# Design review: a minibinder against YafP

The starting design was a 91-residue helical minibinder lying against the putative N-acetyltransferase YafP from Gammaproteobacteria, mainly through its fourth helix and the short tail after it. Its first two helices added contacts alongside. Nothing was tested at the bench: all structures and effects on binding were computed.

Target sequence: MTTATEITIRKYRIKDLSPVVRLFTDSVHELTAAAYDETQRYAWASRTPNLDTWQDRLASLETLVAEDGNALAGFISYEPSGAIDLVFTGPNYARQGIASALYQEAEQQLQQKGVKELQTEASVIARPFFEKHGFEVIEEQQVTMKGTQFLRFKMHKTLQGS

Starting binder sequence: SSYQEELYNFIFSGGNFSERFREAMRRLLEFERKIFENGGDLSDEEVEELKAVMEEVAELAGEERDELSEAKRNAILQLLPDFVWWLNVSD

Co-folded model of the target and the binder:
């Protein structure tokens, strides 16, 4: 496990696309490799996007990356309007406060642009992270996929800074 | 009731699953509840325990593949990416 020595947060550039995608997919692959072959991992992790899909997703978003020297440690993506899309850290940088630092920078930048409210959709597991940062649940949603319902939470935070 | 409750009932009442798989799933669902109830905090020992349970669930879900419909298998394994996210993102 890598310990971060100095974390800097900066805007995403197109050359970061491949490292961002790899950071996301490596976490899924580490846990599923023993149970599934590559075809099954692709089918099971149908939300593991290829580079073109990721490029399209990120083209309409603002994204910040966290670096430890030259290594990508994490990223956060969000709409300019204040909808938080994704926040991730690499498996080698887990549990070092990097996701919180990324979120706090994104909030600060959105607040500086005059955004008054933030939103996100969180899983049961992600909900405590957003609650720690002041989000509240405003709607519980059932999302059906392949005949099974999944629980998601629409969450909201009012920014202070008038 | 939550999807967690529906999944719990399927595994423990409706399916023909091994006791080892049922126990692994019970432990994983208890970690989900603990994370939710504790504001996302686990001790370092609990984190290591969670990782071991996640690996066991993944292995046993692969062994139970023929007993599961595709939809139910996907529902059971949806939890693993959420825990991976939590392990990487949480402080």
């Amino acid at each position: 496990m890598t310990t971060a020595t100095e974390i800097t947060i900066r805007k995403y550039r197109i050359k970061d696309l491949s490292p961002v995608v790899r950071l996301f997919t490596d976490s899924v692959h580490e846990l599923t490799a023993a149970a599934y072959d590559e075809t099954q991992r692709y089918a099971w992790a149908s939300r593991t996007p290829n580079l073109d899909t990721w490029q399209d997703r990120l083209a309409s978003l603002e994204t910040l990356v966290a670096e430890d020297g030259n290594a990508l440690a994490g990223f956060i993506s969000y709409e300019p309007s204040g909808a938080i899309d994704l926040v991730f850290t690499g498996p080698n940088y887990a549990r070092q406060g990097i996701a919180s630092a990324l979120y706090q920078e994104a909030e600060q930048q959105l607040q500086q642009k005059g955004v008054k409210e933030l939103q996100t959709e969180a899983s049961v597991i992600a909900r405590p992270f957003f609650e720690k940062h002041g989000f509240e649940v405003i709607e519980e949603q059932q999302v059906t996929m392949k005949g099974t319902q999944f629980l998601r939470f629409k969450m909201h935070k009012t920014l202070q800074g008038s | 009731s939550s999807y967690q409750e529906e999944l719990y009932n399927f595994i423990f009442s409706g399916g023909n699953f091994s006791e080892r798989f049922r126990e692994a799933m019970r432990r994983l669902l208890e970690f989900e509840r603990k994370i939710f109830e504790n504001g996302g905090d686990l001790s370092d020992e609990e984190v290591e325990e969670l990782k071991a349970v996640m690996e066991e669930v993944a292995e046993l879900a692969g062994e139970e593949r023929d007993e599961l419909s595709e939809a139910k298998r996907n529902a059971i394994l949806q939890l693993l990416p959420d825990f991976v996210w939590w392990l990487n993102v949480s402080d």

Every mutation was made in the binder. Each trial was compared with the reference, the best design up to that point, beginning with the starting sequence.

## 1. Trp85Ile

In a word, the prediction for Trp85Ile was: worse. In the fourth helix, the tryptophan had packed against target Phe88, Ala126 and Phe129 and hydrogen-bonded to the backbone of target Val87. The variant had no reliable pose, plausibly because isoleucine offers neither a broad ring nor a side-chain donor.

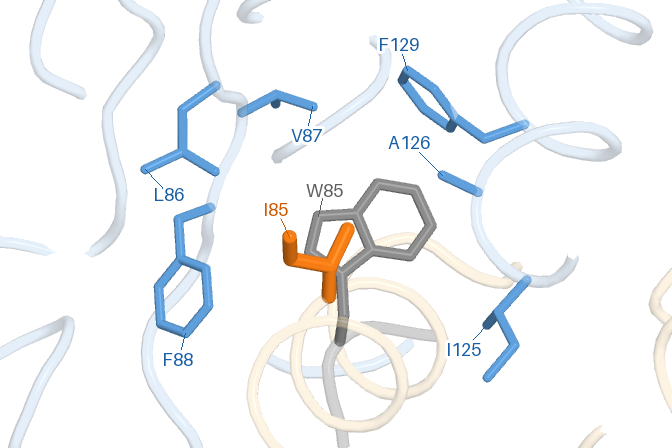
Trp85Ile near target Val87, Phe88, Ala126 and Phe129, with the old side chain gray, the new one orange and target residues blue, as in all close-ups. Each close-up shows one of several predicted models, with close polar atoms joined by dashes; the text counts only contacts that most of the models share.

## 2. Phe83Arg

Next came Phe83Arg, which was predicted to hurt binding. The phenylalanine, also in the fourth helix, had rested on target Ile125. With arginine the binder could not be placed confidently, suggesting that a charged group suited this hydrophobic spot poorly.

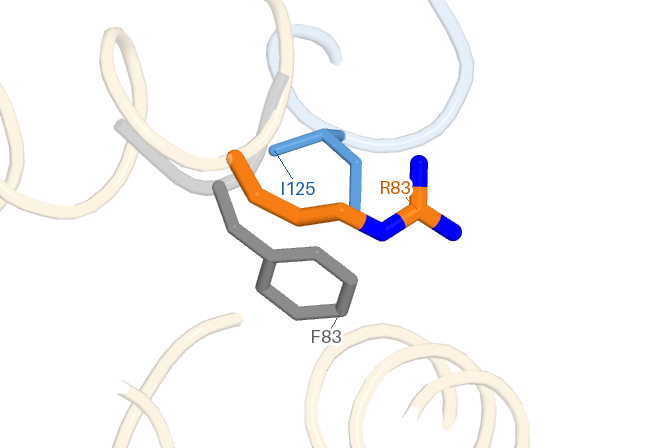
Phe83Arg beside target Ile125.

## 3. Tyr3Trp

With Tyr3Trp, the target was expected to be held about equally tightly. This first-helix position kept its contacts with target Val124 and Leu151 but lost target Phe150. A larger aromatic seemed tolerable without adding anything, and the tyrosine stayed.

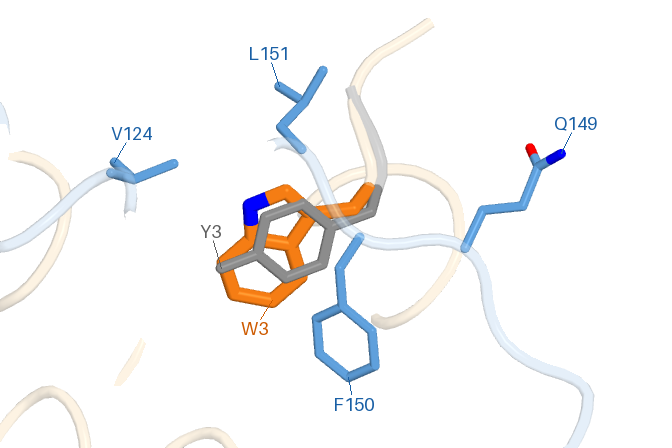
Tyr3Trp beside target Val124, Phe150 and Leu151.

## 4. Ala71Leu and Leu80Phe

Binding was modelled for Ala71Leu with Leu80Phe, and the pair hurt it. In the fourth helix, Ala71 had made no consistent contact, while Leu80 had leaned on target Trp44. No dependable pose emerged. Both mutations added bulk, but neither could be blamed individually.

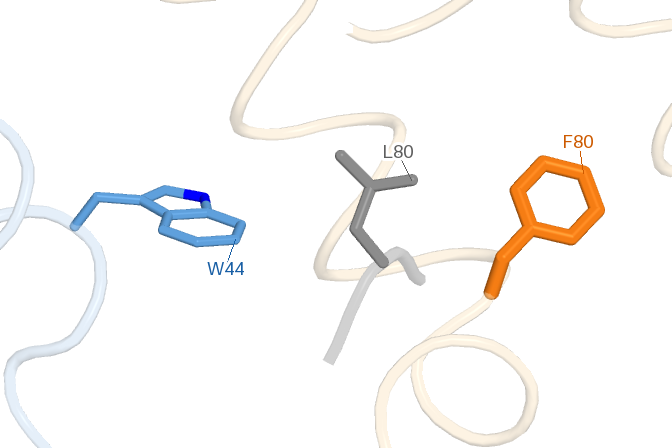
Leu80Phe beside target Trp44, with the variant laid onto the earlier design's pose.

## 5. Ala75Gln

The forecast for Ala75Gln could be summed up as neutral. The fourth-helix alanine had only grazed target Thr148 and Phe150, whereas glutamine packed on that threonine and hydrogen-bonded to it. Binder Tyr3 meanwhile lost target Phe150, perhaps offsetting the gain. The reference stood.

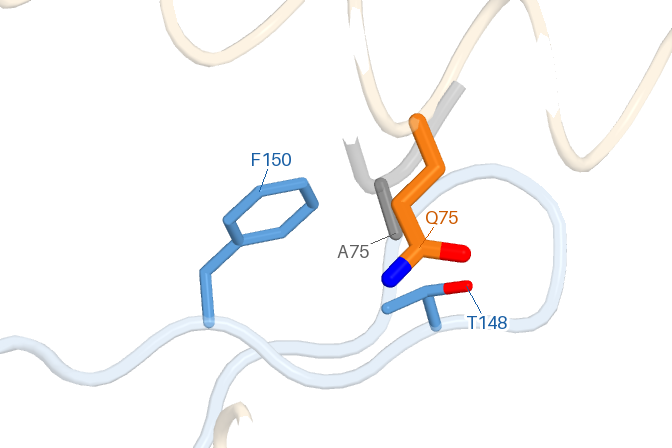
Ala75Gln beside target Thr148 and Phe150.

## 6. Asp82Leu

Turning to Asp82Leu, predicted binding was essentially unchanged. The fourth-helix aspartate had sat at the fringe of target Ser123, Ile125 and Arg152, and leucine merely brushed the first two. Binder Glu32 also lost target Val124. Neither side chain appeared to engage this patch, and the mutation was dropped.

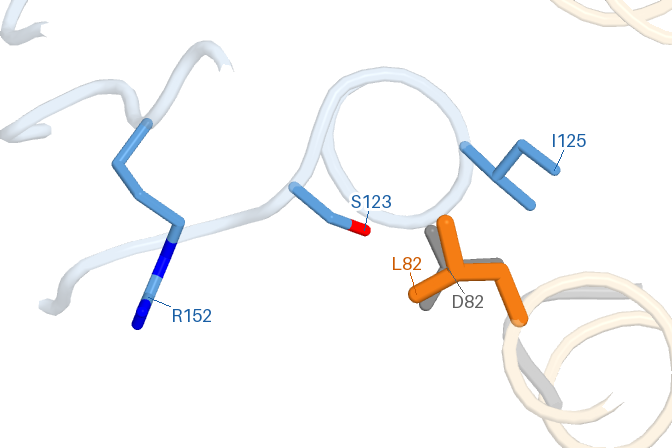
Asp82Leu near target Ser123, Ile125 and Arg152.

## 7. Asn88His

Adopting Asn88His was expected to leave the grip about as tight. Near the end of the fourth helix, histidine preserved the hydrogen bonds to target Ser27 and Thr89. It added a bond to the latter's backbone and packing on target Ser27, Phe88 and Pro91, while binder Asn74 bonded to the backbone of target Lys146. These additions did not explain the flat result, and asparagine stayed.

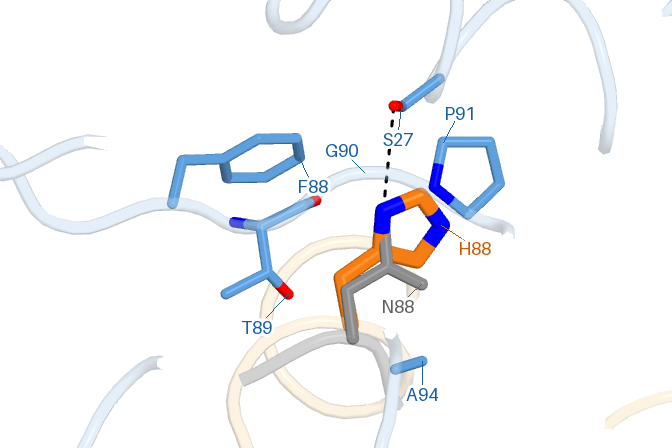
Asn88His among target Ser27, Phe88, Thr89 and Pro91.

## 8. Trp85Val

When Trp85Val was evaluated, it lowered predicted binding. Like isoleucine, valine left the binder without a trustworthy pose. Small branched side chains apparently could not replace the indole against target Phe88 and Phe129, though lost packing and the lost hydrogen bond could not be separated.

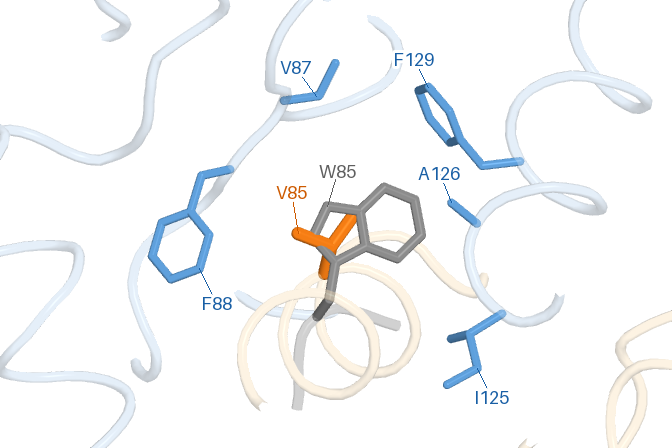
Trp85Val near target Val87, Phe88, Ala126 and Phe129.

## 9. Phe83Ala

For Phe83Ala, the one-word prediction was: worse. Removing the ring that lay on target Ile125 left the pose uncertain. Since alanine and arginine both fared poorly, the likely requirement was a large nonpolar surface, beyond simply avoiding charge.

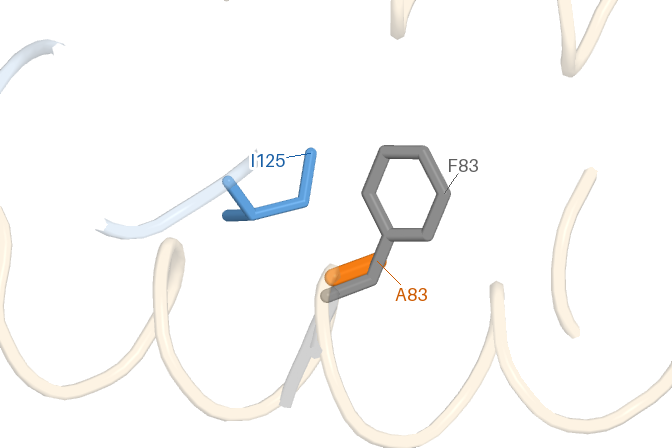
Phe83Ala beside target Ile125.

## 10. Gly62Phe

Then came Gly62Phe, which was predicted to help binding greatly. The third-helix glycine had no lasting contact with the target, but phenylalanine packed against target Asp37 and Gln40. The ring probably supplied an extra foothold, and replacing glycine may also have steadied the helix. This variant became the reference.

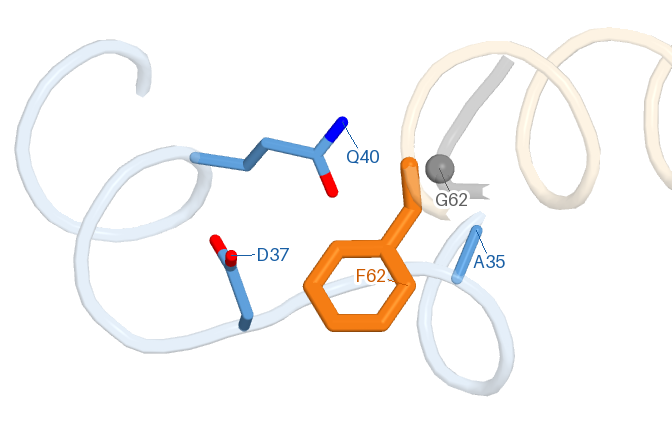
Gly62Phe near target Ala35, Asp37 and Gln40.

## 11. Tyr3Arg and Asp91Asn

With Tyr3Arg and Asp91Asn, the target was expected to be held more weakly. Tyrosine had packed on target Phe150 and Leu151 and bonded to the leucine's backbone; arginine touched only target Val124. In the tail, asparagine packed on target Arg95, which aspartate had just skimmed. Losing the aromatic ring or the negative charge could each have contributed, and the pair was discarded.

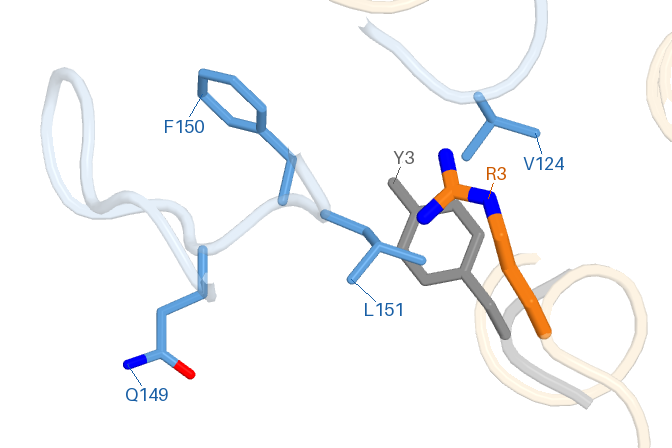
Tyr3Arg beside target Val124, Phe150 and Leu151.

## 12. Leu77Pro

Modelling of Leu77Pro showed it neither helping nor hurting binding. In this reference the leucine only brushed target Arg47. Proline packed on target Trp44, and binder Ala71 gained target Gly147. Proline often disturbs a helix, yet it seemed tolerated here in the fourth. The reference was unchanged.

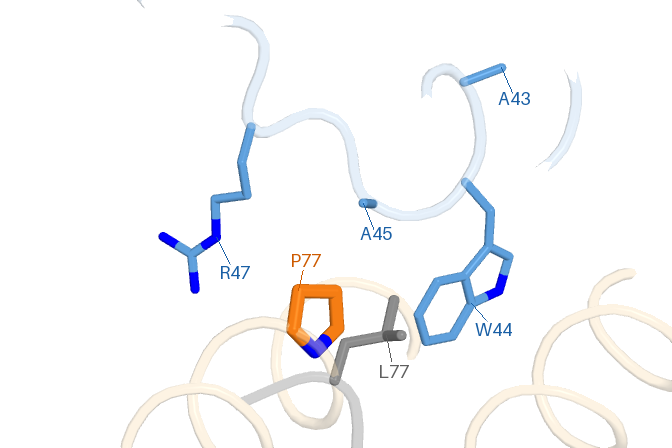
Leu77Pro near target Trp44 and Arg47.

## 13. Glu32Asp

Summed up, Glu32Asp was predicted to be worse. The second-helix glutamate had packed on target Val124 and Ile125, which the shorter aspartate scarcely reached. Binder Pro81 and Asp82 picked up target Val28 and Ile125 respectively, apparently without compensating. With charge preserved, lost reach was the likely cause.

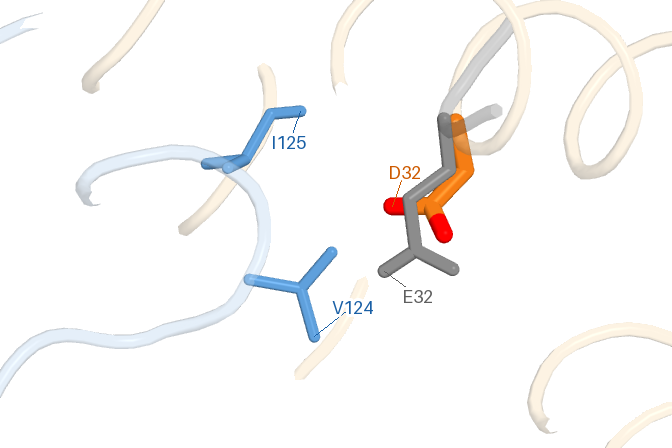
Glu32Asp beside target Val124 and Ile125.

## 14. Glu32Met

As for Glu32Met, it made no real difference to predicted binding. Methionine kept both contacts, with target Val124 and Ile125. Binder Pro81 gained target Val28, while binder Phe36 lost target Val124. Together with the aspartate result, this suggested that length mattered more than charge. Glutamate stayed.

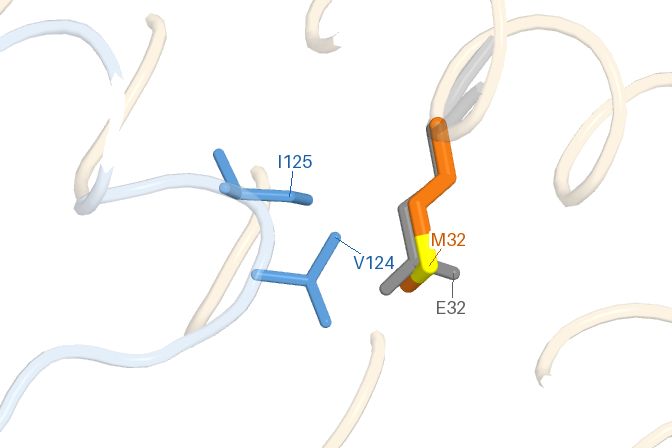
Glu32Met beside target Val124 and Ile125.

## 15. Asp82Glu

With Asp82Glu in place, the target was expected to be held more tightly. Aspartate had hardly touched target Ser123, Ile125 and Arg152, but glutamate formed a salt bridge with the arginine. Given the earlier leucine result, a gain here seemed to need both negative charge and an extra methylene of reach. This became the reference.

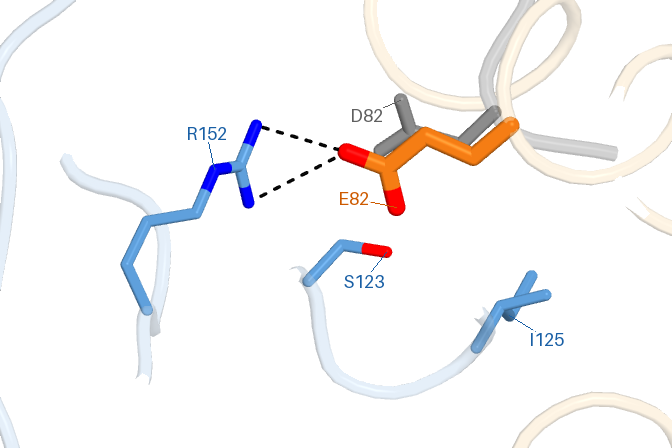
Asp82Glu near target Ser123, Ile125 and Arg152.

## 16. Phe62Leu and Ser90Tyr

Phe62Leu and Ser90Tyr were evaluated together and left computed binding about level. Leucine packed on target Ala35, as phenylalanine did in this reference. In the tail, serine had only skimmed target Arg95, whereas tyrosine lay on target Pro128 and Phe129. Binder Asp91 gained contacts along target Gly97 to Ala99, but binder Val89 lost target Phe129. Gains and losses may have cancelled, and neither mutation was kept.

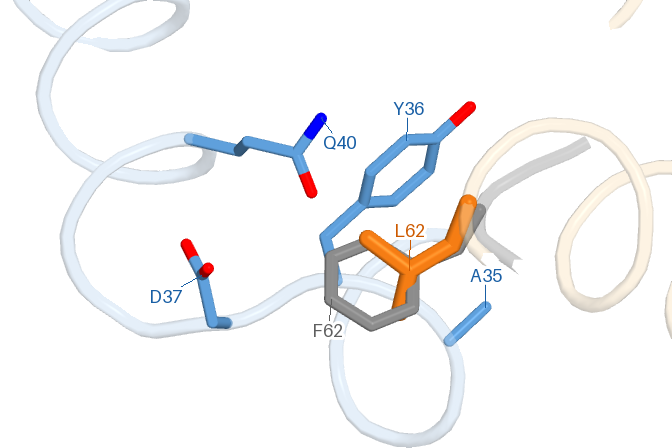
Phe62Leu near target Ala35, Tyr36 and Asp37.

## 17. Leu77Pro and Val89Thr

For Leu77Pro with Val89Thr, the prediction in a word was: better. Proline largely gave up the packing that leucine now made on target Tyr36 and Trp44. At the end of the fourth helix, threonine kept valine's contact with target Phe88, traded target Ala99 and Phe129 for Val87, and hydrogen-bonded to the backbone of target Thr89. Binder Gln78 also gained a bond to the backbone of target Met145.

Proline alone had been neutral on an earlier reference, which hinted at a role for the threonine hydroxyl, but threonine was never tried alone. Both mutations entered the reference.

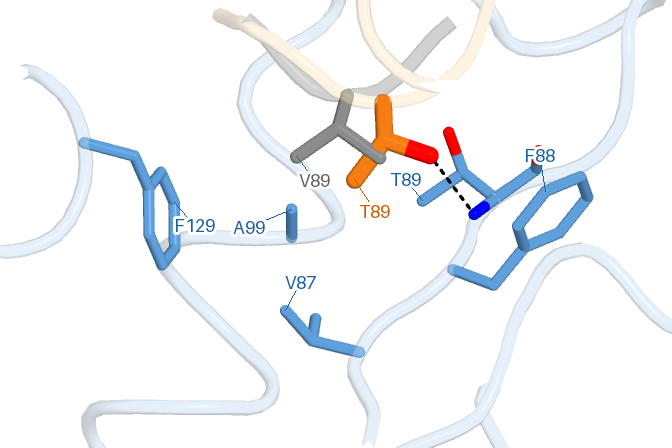
Val89Thr among target Val87, Phe88, Thr89, Ala99 and Phe129.

## 18. Glu55Phe and Thr89Asn

Glu55Phe paired with Thr89Asn was predicted to hurt binding. In the third helix, phenylalanine packed on target Ala34, where glutamate had only grazed target Leu31. Asparagine added hydrogen bonds to the strand at target Val87 and Thr89, but binder Asp91 lost its hold on target Gly97 and binder Asn88 lost target Gly90. Displacement of the tail may have outweighed the new bonds, though neither mutation was isolated. The pair was dropped.

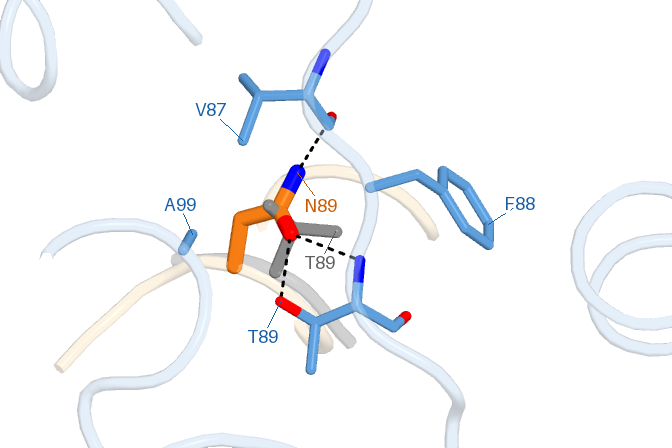
Thr89Asn among target Val87, Phe88, Thr89 and Ala99.

## What the predictions favor

The best design carried Gly62Phe, Leu77Pro, Asp82Glu and Val89Thr. It was predicted to bind far better than the start, with a confidently modelled interface.

Final binder sequence: SSYQEELYNFIFSGGNFSERFREAMRRLLEFERKIFENGGDLSDEEVEELKAVMEEVAELAFEERDELSEAKRNAIPQLLPEFVWWLNTSD

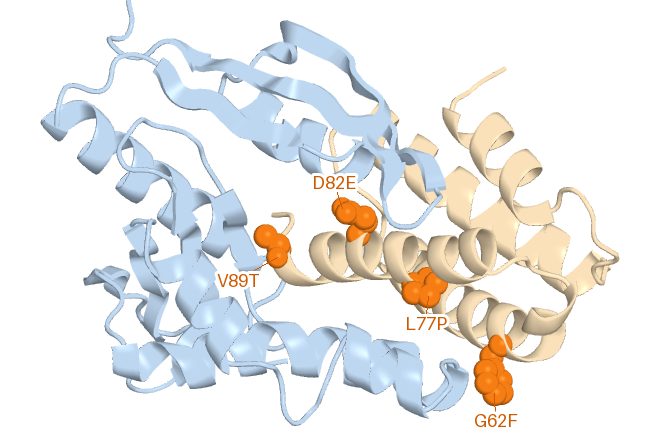
The final complex, with the target pale blue, the binder pale orange and side chains that differ from the start as orange spheres.

The predictions favored a fourth helix anchored by aromatics: binder Trp85 against target Phe88 and Phe129, bonding to the backbone of target Val87, and binder Phe83 on target Ile125. Around that core, they favored a sizeable hydrophobic side chain at binder position 62, near target Ala35 to Asp37, and a glutamate at 82 to reach target Arg152. Binder position 32 suited a long side chain, charged or not, over target Val124 and Ile125, and position 3 accepted either aromatic tried beside target Leu151. Threonine at 89, bonding to the target's strand, was favored in combination with proline at 77.

The changes to avoid were replacing either aromatic anchor with the small or charged residues tried, and shortening binder position 32. The paired mutations at 71 and 80, 3 and 91, and 55 and 89 were also disfavored, without a clear culprit. Extra contacts alone were a poor guide, since several variants gained them with no improvement in predicted binding.